Target, a 2Fe-2S ferredoxin-type domain-containing protein from Burkholderiales: MAAPAARLPAPTPHRLTVLPGGWNLPAAHNQTLLQAARAAGIRLPSSCRNGTCRTCLARLLSGQVAYTIDWPGLLAEEKAEGWILPCVACARSDVVIDAPAASPLLGGC

Starting design, a 77-residue minibinder: SELERLAKEIEKLIEETRKLLEEKPLSPERREEYRRILEGVAREHERMRKNGELTPSIAKNMIQFLKDIKEAIKNEQ

In silico complex, binder last:
Amino acid sequence: MAAPAARLPAPTPHRLTVLPGGWNLPAAHNQTLLQAARAAGIRLPSSCRNGTCRTCLARLLSGQVAYTIDWPGLLAEEKAEGWILPCVACARSDVVIDAPAASPLLGGC
Amino acid sequence: SELERLAKEIEKLIEETRKLLEEKPLSPERREEYRRILEGVAREHERMRKNGELTPSIAKNMIQFLKDIKEAIKNEQ
């Protein structure tokens, strides 16, 4: 017997907090942190022209992420220092990141 | 095997990227940044092969990362 899907509680997305700017936004399980930020009107650093993985790096201050790929291009020492790649990282808990270059997209207050 | 082929491709890309890094005119700071990452990938590859941890999925992701590094070096001003 199948339960009606529309009546089951939907999983609540995790919360992504972006410091120092202070944004708190939803991050669904199947969104990367970059995608979640963009959907909420927040630009996270990303650039492909100069070895983009380093320019996309953010520091994970609390919480846990999982990656959409088996080896996201992080060295063991970088992981140990708390570095993550928001472009391929998805929240697996509420997360707090340090991304001082984050800014509102167009239409900020 | 597929893993042996992928591992050889990784080694080839590392060597090609080392050569490109020497040839490309870069600031000393940018050259050292790329060198650290490239040699870090080489150490990760060697460790995973030695420990039996390299899988085809990981190897394919390493190959793509190495291609991205190589392209980034080519596009440096």

The site is mostly loop. One stretch of the target presents Asn50, Thr52 and Arg54, while another runs through Asp70, Trp71, Gly73 and Leu75 into a helix carrying the acidic Glu77 and Glu78.

The binder meets this surface with its second and third helices. At the start, its Val41, Ile58, Met62 and Phe65 gather around target Trp71, and its Arg36 and Arg43 form salt bridges with target Glu78 and Glu77, respectively. All the structures and binding outcomes here are computed predictions, and none comes from an assay.

## Mutant 1: Arg36Tyr and Phe65Tyr

With Arg36Tyr and Phe65Tyr installed, the design is predicted to be a far poorer binder than the start. On helix 2, tyrosine removes the positive charge that pairs with target Glu78. On helix 3, it adds a hydroxyl to a ring lying against target Trp71 and Gly73, where a polar group may be costly to bury. The mutant has no reliable modelled pose, so either change could be responsible, and neither is kept.

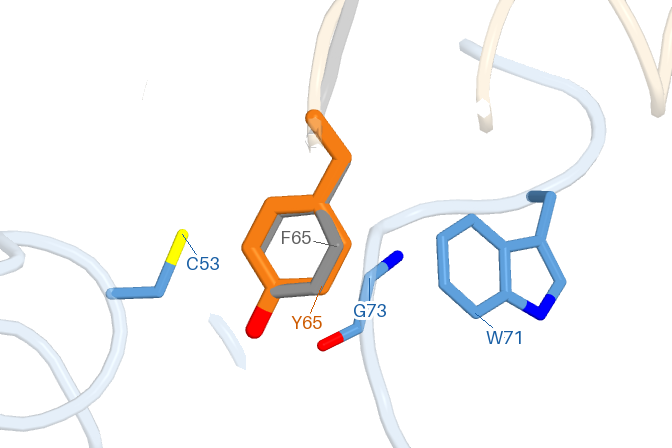
Phe65Tyr near target Cys53, Trp71 and Gly73, with the mutant laid onto the earlier pose, the old side chain in gray, the new one in orange and target residues in blue. Only one of the repeated predictions is pictured each time, with dashes for its possible hydrogen bonds; the text goes by what most predictions agree on, which may be fewer bonds.

## Mutant 2: Arg47Glu and Ala72Glu

Arg47Glu and Ala72Glu make predicted binding stronger than in the starting design. Binder position 47, on helix 2, has no lasting contact with the target before or after, and position 72, on helix 3, gives up its packing against target Asn50.

The gain appears elsewhere, as binder Asn61 forms hydrogen bonds to the backbone of target Asp70 and Trp71. The glutamates may shift how the binder settles, though their own contacts do not explain the result. Both are carried forward into the best design so far.

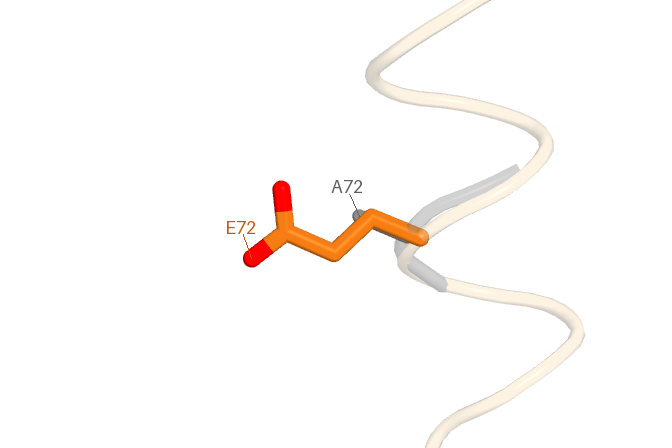
Ala72Glu, with the old binder laid onto the new pose and no target residue near enough to draw.

## Mutant 3: Ser57Pro and Gln64Met

As far as predicted binding goes, Ser57Pro with Gln64Met is highly detrimental. Both sit on helix 3. Binder Ser57 hydrogen-bonds to target Asp70, whereas proline has no donor to offer and only grazes it. Methionine at 64 rests against target Thr52, as glutamine does.

Binder Arg36 also loses its salt bridge to target Glu78, and binder Asn61 its bond to the target's Asp70 backbone. Disrupted hydrogen bonding around that aspartate is a plausible cause. Both changes are dropped.

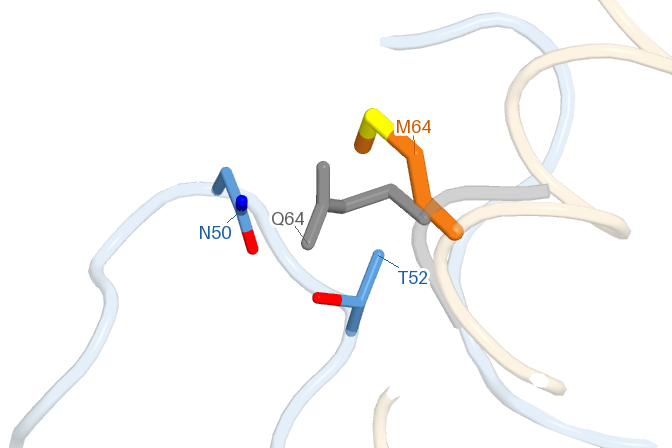
Gln64Met beside target Asn50 and Thr52.

## Mutant 4: Ile69His

The Ile69His mutant is predicted to have higher affinity than the best design so far. The binder's isoleucine, on helix 3, only brushes target Arg54, and histidine makes no consistent contact at all. A more polar side chain may suit this fringe of the interface, but the contacts offer no clear explanation. Since the change comes alone, the credit belongs to it, and His69 stays.

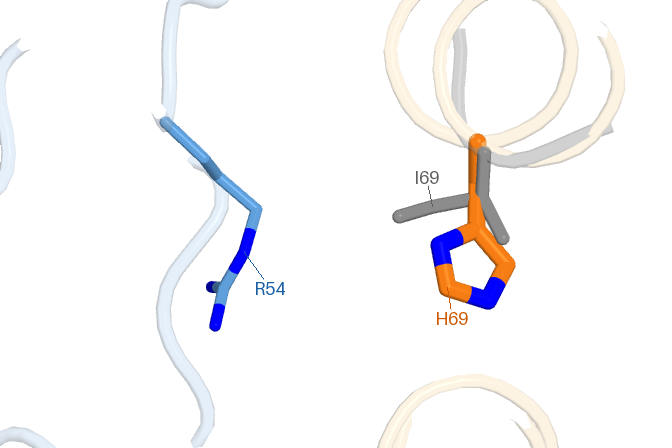
The binder's Ile69His change beside target Arg54.

## Mutant 5: Ile37Trp and Lys60Gln

The mutant carrying Ile37Trp and Lys60Gln is expected to bind far worse than the best design so far. On helix 2, Ile37 lightly touches target Arg54, Leu75 and Glu78, while tryptophan packs against Arg54 alone. Binder position 60, on helix 3, has no regular partner either way.

Binder Phe65 and His69 gain packing against target Pro72 and Arg54, respectively, but binder Arg36 loses its salt bridge to target Glu78. These mixed shifts do not explain so large a drop. Neither change is retained.

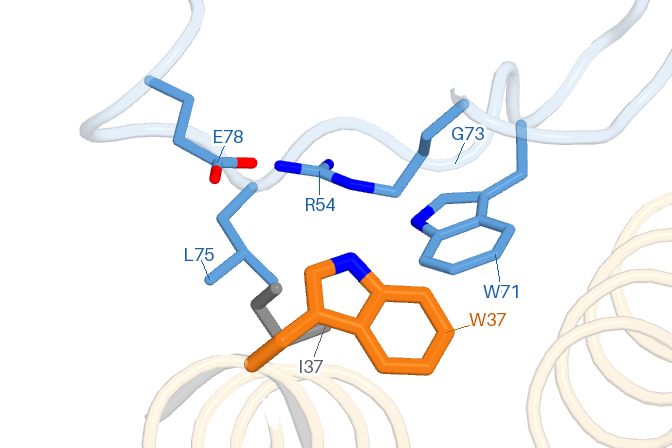
Ile37Trp among target Arg54, Trp71, Gly73, Leu75 and Glu78.

## Mutant 6: Arg36Lys and Gly40Arg

With Arg36Lys and Gly40Arg on helix 2, the binder is predicted to be far inferior, and no dependable pose emerges. Arg36 pairs with target Glu78 while sitting near the like charge of target Arg54. Lysine keeps the charge but has a shorter reach and different hydrogen-bonding geometry. Binder Gly40 just grazes target Leu75, so a long arginine there may crowd the interface. The pair is set aside.

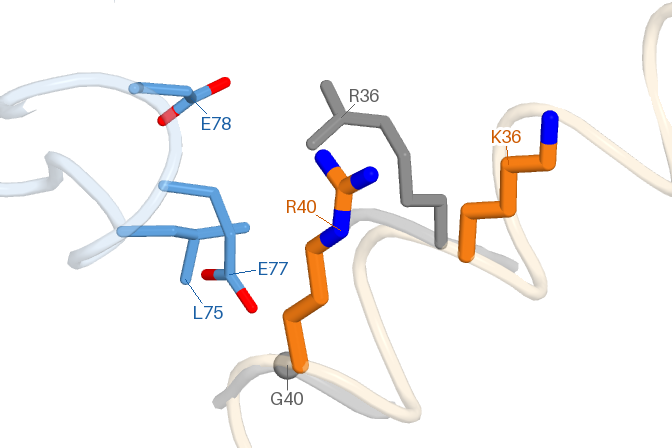
Arg36Lys and Gly40Arg near target Leu75, Glu77 and Glu78.

## Mutant 7: Arg36Leu and Ile37Trp

Arg36Leu and Ile37Trp make computed binding much weaker. Leucine cannot replace the salt bridge to target Glu78, and tryptophan adds bulk next door, where isoleucine skims target Arg54, Leu75 and Glu78. Two large hydrophobic side chains may be a poor match for this charged patch, but the pose is too uncertain to show their contacts. The best design so far is unchanged.

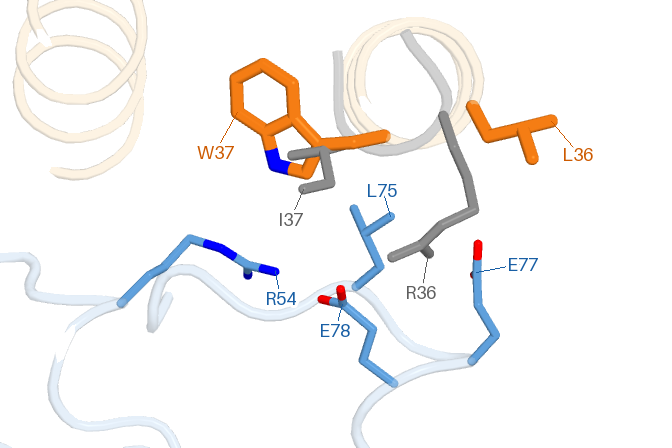
Ile37Trp and Arg36Leu laid onto the earlier pose, near target Arg54, Leu75, Glu77 and Glu78.

## Mutant 8: Gly40Asn and Asp68Asn

For binding the target, Gly40Asn with Asp68Asn is predicted to be very harmful. Asparagine at 40 adds a polar side chain near the target's hydrophobic Leu75. At 68, on helix 3, it removes a negative charge from a residue in glancing contact with target Asn50 and Thr52. Crowding at binder position 40 is again possible, though without a trustworthy pose the cause stays open. Both changes are discarded.

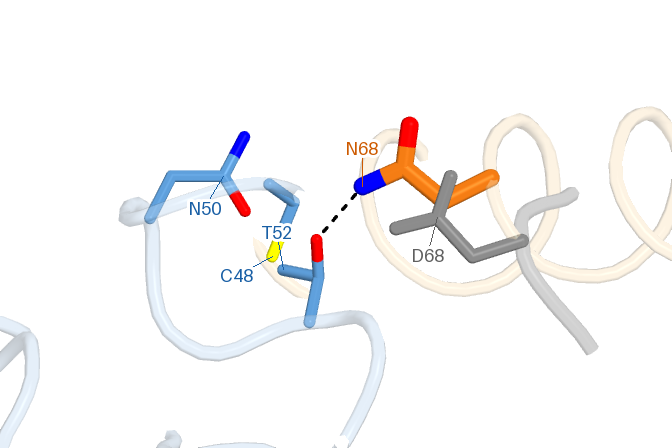
Asp68Asn near target Cys48, Asn50 and Thr52.

## Mutant 9: Arg36Lys and Phe65Val

Combining Arg36Lys with Phe65Val is predicted to lower affinity sharply. Lysine fails to keep the salt bridge to target Glu78 and merely brushes target Leu75. Binder Phe65 spans target Thr52, Arg54, Trp71 and Gly73, but the smaller valine reaches only Trp71.

Binder Ile37 does settle against target Arg54. That probably cannot make up for losing a ring that touches both stretches of the site, although the lysine may also contribute. Neither change is kept.

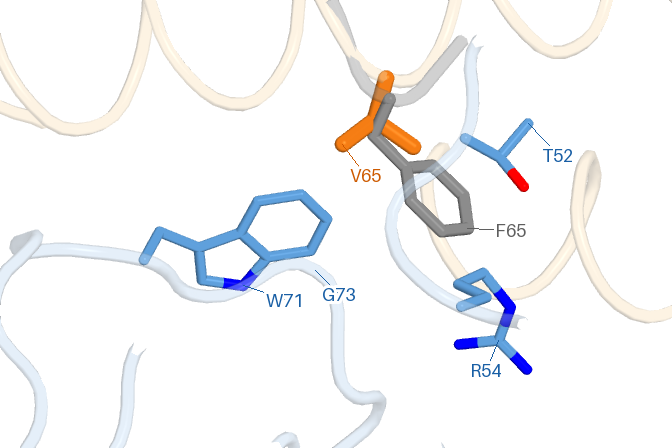
Phe65Val with target Thr52, Arg54, Trp71 and Gly73.

## Mutant 10: Ile37Met and Gly40Val

The Ile37Met and Gly40Val mutant is modelled as binding far worse, with no convincing placement on the target. Methionine puts a flexible chain near target Arg54, and valine puts a rigid branch near target Leu75. Charged, polar and hydrophobic replacements for binder Gly40 have now all accompanied an uncertain pose. This suggests a lack of room, though each comes with a second change. The pair is dropped.

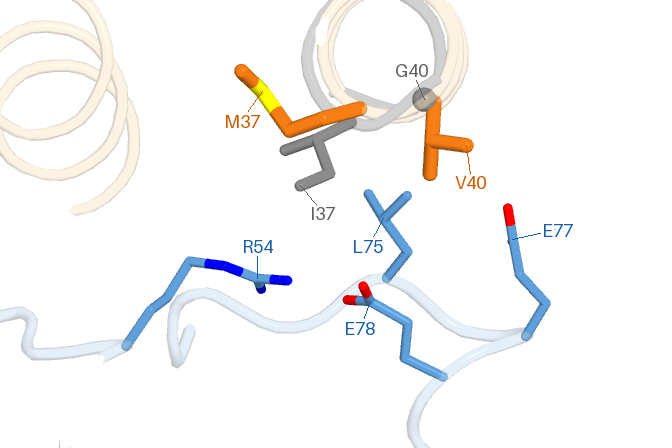
Gly40Val and Ile37Met laid onto the earlier pose, near target Arg54, Leu75, Glu77 and Glu78.

## Mutant 11: Arg43Val and Ile58Leu

With Arg43Val and Ile58Leu in place, the design is expected to be a much poorer binder. Valine on helix 2 loses the salt bridge to target Glu77 and finds no other partner. Leucine on helix 3 still lies against target Asp70 and Trp71.

Binder Arg36 picks up a salt bridge to target Glu77, apparently without compensating. The missing arginine is the more visible loss, but leucine's different shape could matter too. Neither change goes forward.

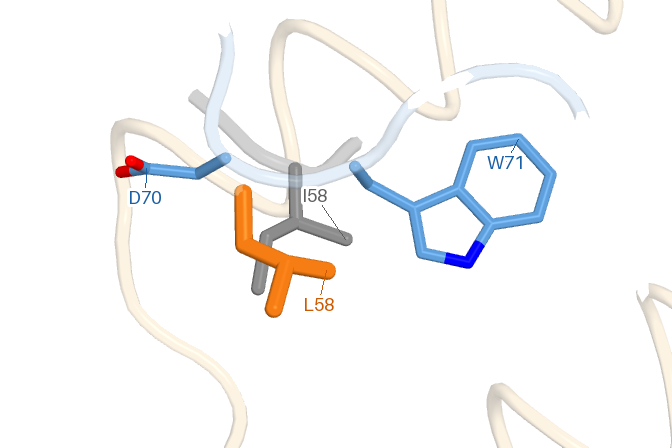
Ile58Leu against target Asp70 and Trp71.

## Mutant 12: Ile37Trp and Ile73Val

Ile37Trp and Ile73Val strengthen predicted binding over the best design so far. Where isoleucine makes only light contact, binder Trp37 packs against target Arg54, Trp71 and Leu75 and hydrogen-bonds to the backbone of target Gly73. An indole suits such a spot, offering both a broad face and an NH donor. Binder Phe65 also extends its packing to target Ile69, Pro72 and Leu85, while binder Arg36 loses both its bridge to target Glu78 and its closeness to the positive Arg54.

Binder position 73, on helix 3, has no persistent target contact with either side chain. Still, tryptophan cannot take sole credit, since it also appears in mutants 5 and 7, and its value seems to depend on the accompanying change. Both changes are kept.

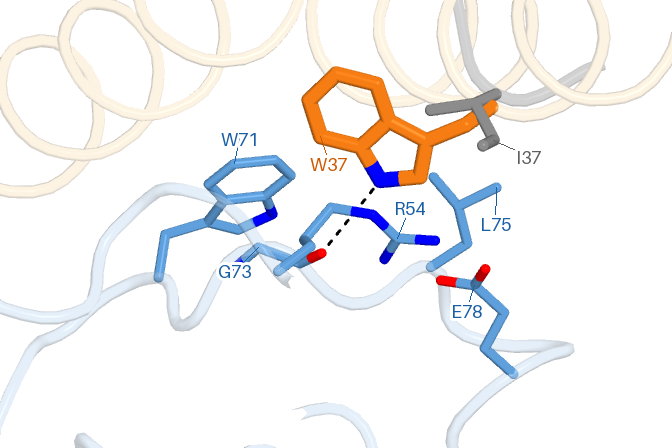
Ile37Trp with target Arg54, Trp71, Gly73, Leu75 and Glu78.

## Mutant 13: Arg43Phe

In terms of predicted binding, Arg43Phe is severely detrimental and leaves no reliable pose. Phenylalanine keeps a large side chain on helix 2 but has no charge to pair with target Glu77. This lone change shows that the position matters and, together with the earlier valine, points to the salt bridge as the likely reason. Binder Arg43 stays.

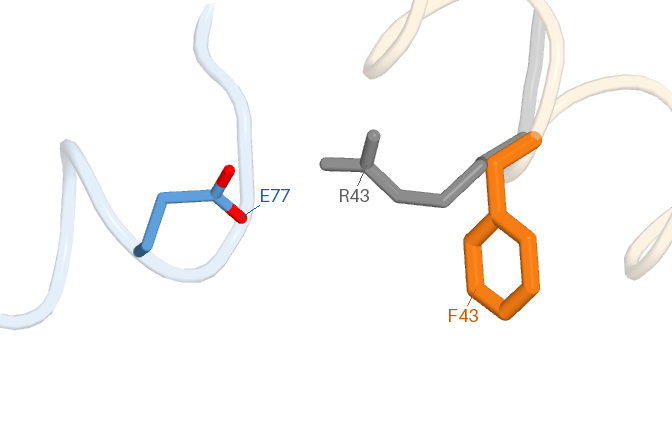
Arg43Phe laid onto the earlier pose, beside target Glu77.

## Mutant 14: Val41Phe and Glu44Tyr

The mutant with Val41Phe and Glu44Tyr is computed to have far lower affinity. On helix 2, Val41 nestles against target Trp71. Binder Glu44 hydrogen-bonds to that tryptophan and to the target's Ala76 backbone, and it leans on target Leu75, despite the like charge of Glu77 nearby. Two aromatic rings could overfill this space and break those bonds, but there is no credible pose to confirm it. Both are rejected.

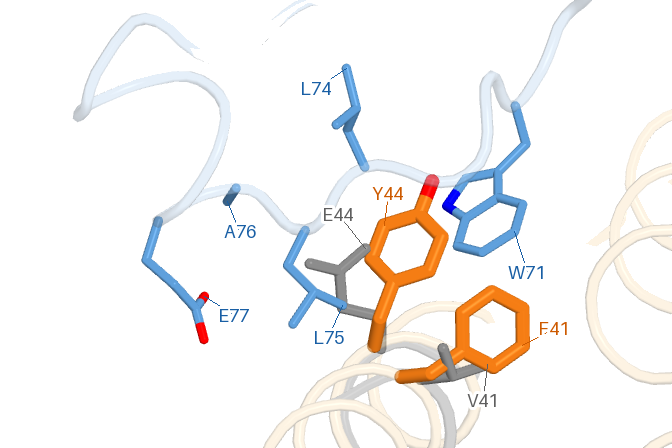
Glu44Tyr and Val41Phe laid onto the earlier pose, near target Trp71, Leu75, Ala76 and Glu77.

## Mutant 15: Gln64Tyr and Asp68Leu

The Gln64Tyr and Asp68Leu mutant is predicted to bind much worse. In the best design so far, both helix 3 residues rest on target Thr52. Binder Asp68 also hydrogen-bonds to that threonine and to the backbone of target Cys53.

Tyrosine loses the contact, and leucine, whose side chain cannot hydrogen-bond, only skims target Gly51 and Thr52. Binder Asn61 also lets go of target Ile69 and the Asp70 backbone. This loop appears to prefer polar partners, and neither change is kept.

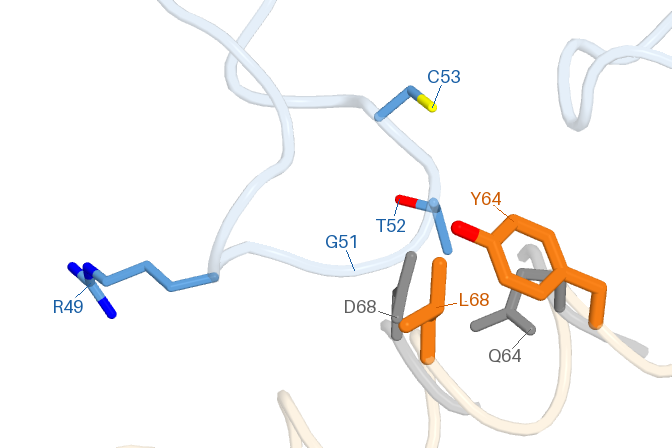
Asp68Leu and Gln64Tyr near target Arg49, Gly51, Thr52 and Cys53.

## Mutant 16: Ile58Leu and Met62Leu

With Ile58Leu and Met62Leu on helix 3, the binder is predicted to be far inferior, and its pose becomes uncertain. Both original residues press against target Trp71, and Ile58 also meets target Asp70. Leucine preserves their hydrophobic character but branches differently, so exact shape probably matters here. Ile58Leu is never tested alone, so the blame cannot be assigned. Both changes are dropped.

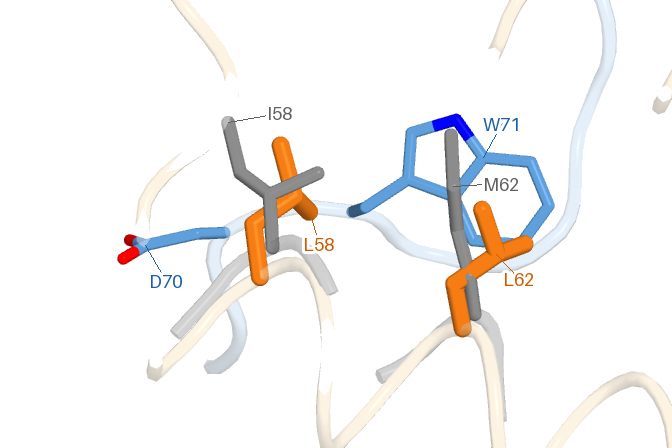
Ile58Leu and Met62Leu laid onto the earlier pose, beside target Asp70 and Trp71.

## The final design

The best design overall is mutant 12, which carries Ile37Trp, Arg47Glu, Ile69His, Ala72Glu and Ile73Val. It is predicted to bind far better than the start, with a confidently modelled interface.

Final sequence: SELERLAKEIEKLIEETRKLLEEKPLSPERREEYRRWLEGVAREHEEMRKNGELTPSIAKNMIQFLKDHKEEVKNEQ

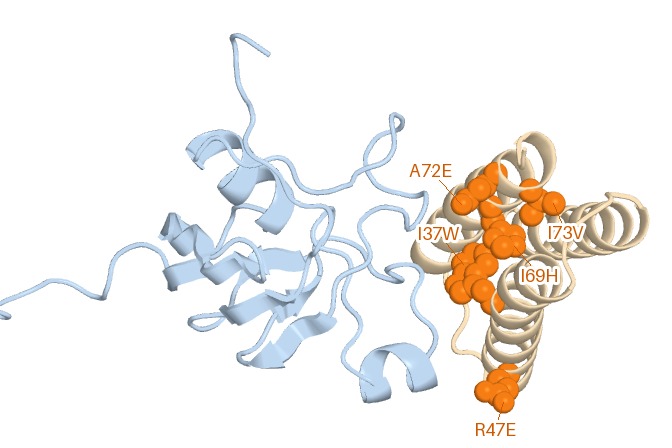
The final complex, with the target in pale blue, the binder in pale orange and side chains that differ from the start as orange spheres.

## What this target wants

The predictions favor a closely fitted hydrophobic surface around target Trp71, built from binder Val41, Ile58 and Met62. They also favor aromatic rings that span both target loops: phenylalanine at binder position 65 and, in a suitable background, tryptophan at 37.

Polar partners surround this core. Binder Arg43 supplies a positive charge for target Glu77, and binder Glu44 accepts hydrogen bonds from target Trp71 and Ala76. On helix 3, Ser57 and Asn61 hold the target's Asp70 region, while Gln64 and Asp68 meet its Thr52 loop. Positions with little direct contact are also worth varying, as binder Ile69His shows.

The predictions argue against removing the charge at binder position 43. With less certainty, because the changes come in pairs, they disfavor a side chain at 40, proline at 57, a smaller residue at 65, hydrophobic replacements for the polar contacts, and extra bulk or altered branching around target Trp71. Every mutant replacing binder Arg36 also fares poorly, so keeping it is the cautious choice, even though the final design does without its salt bridge.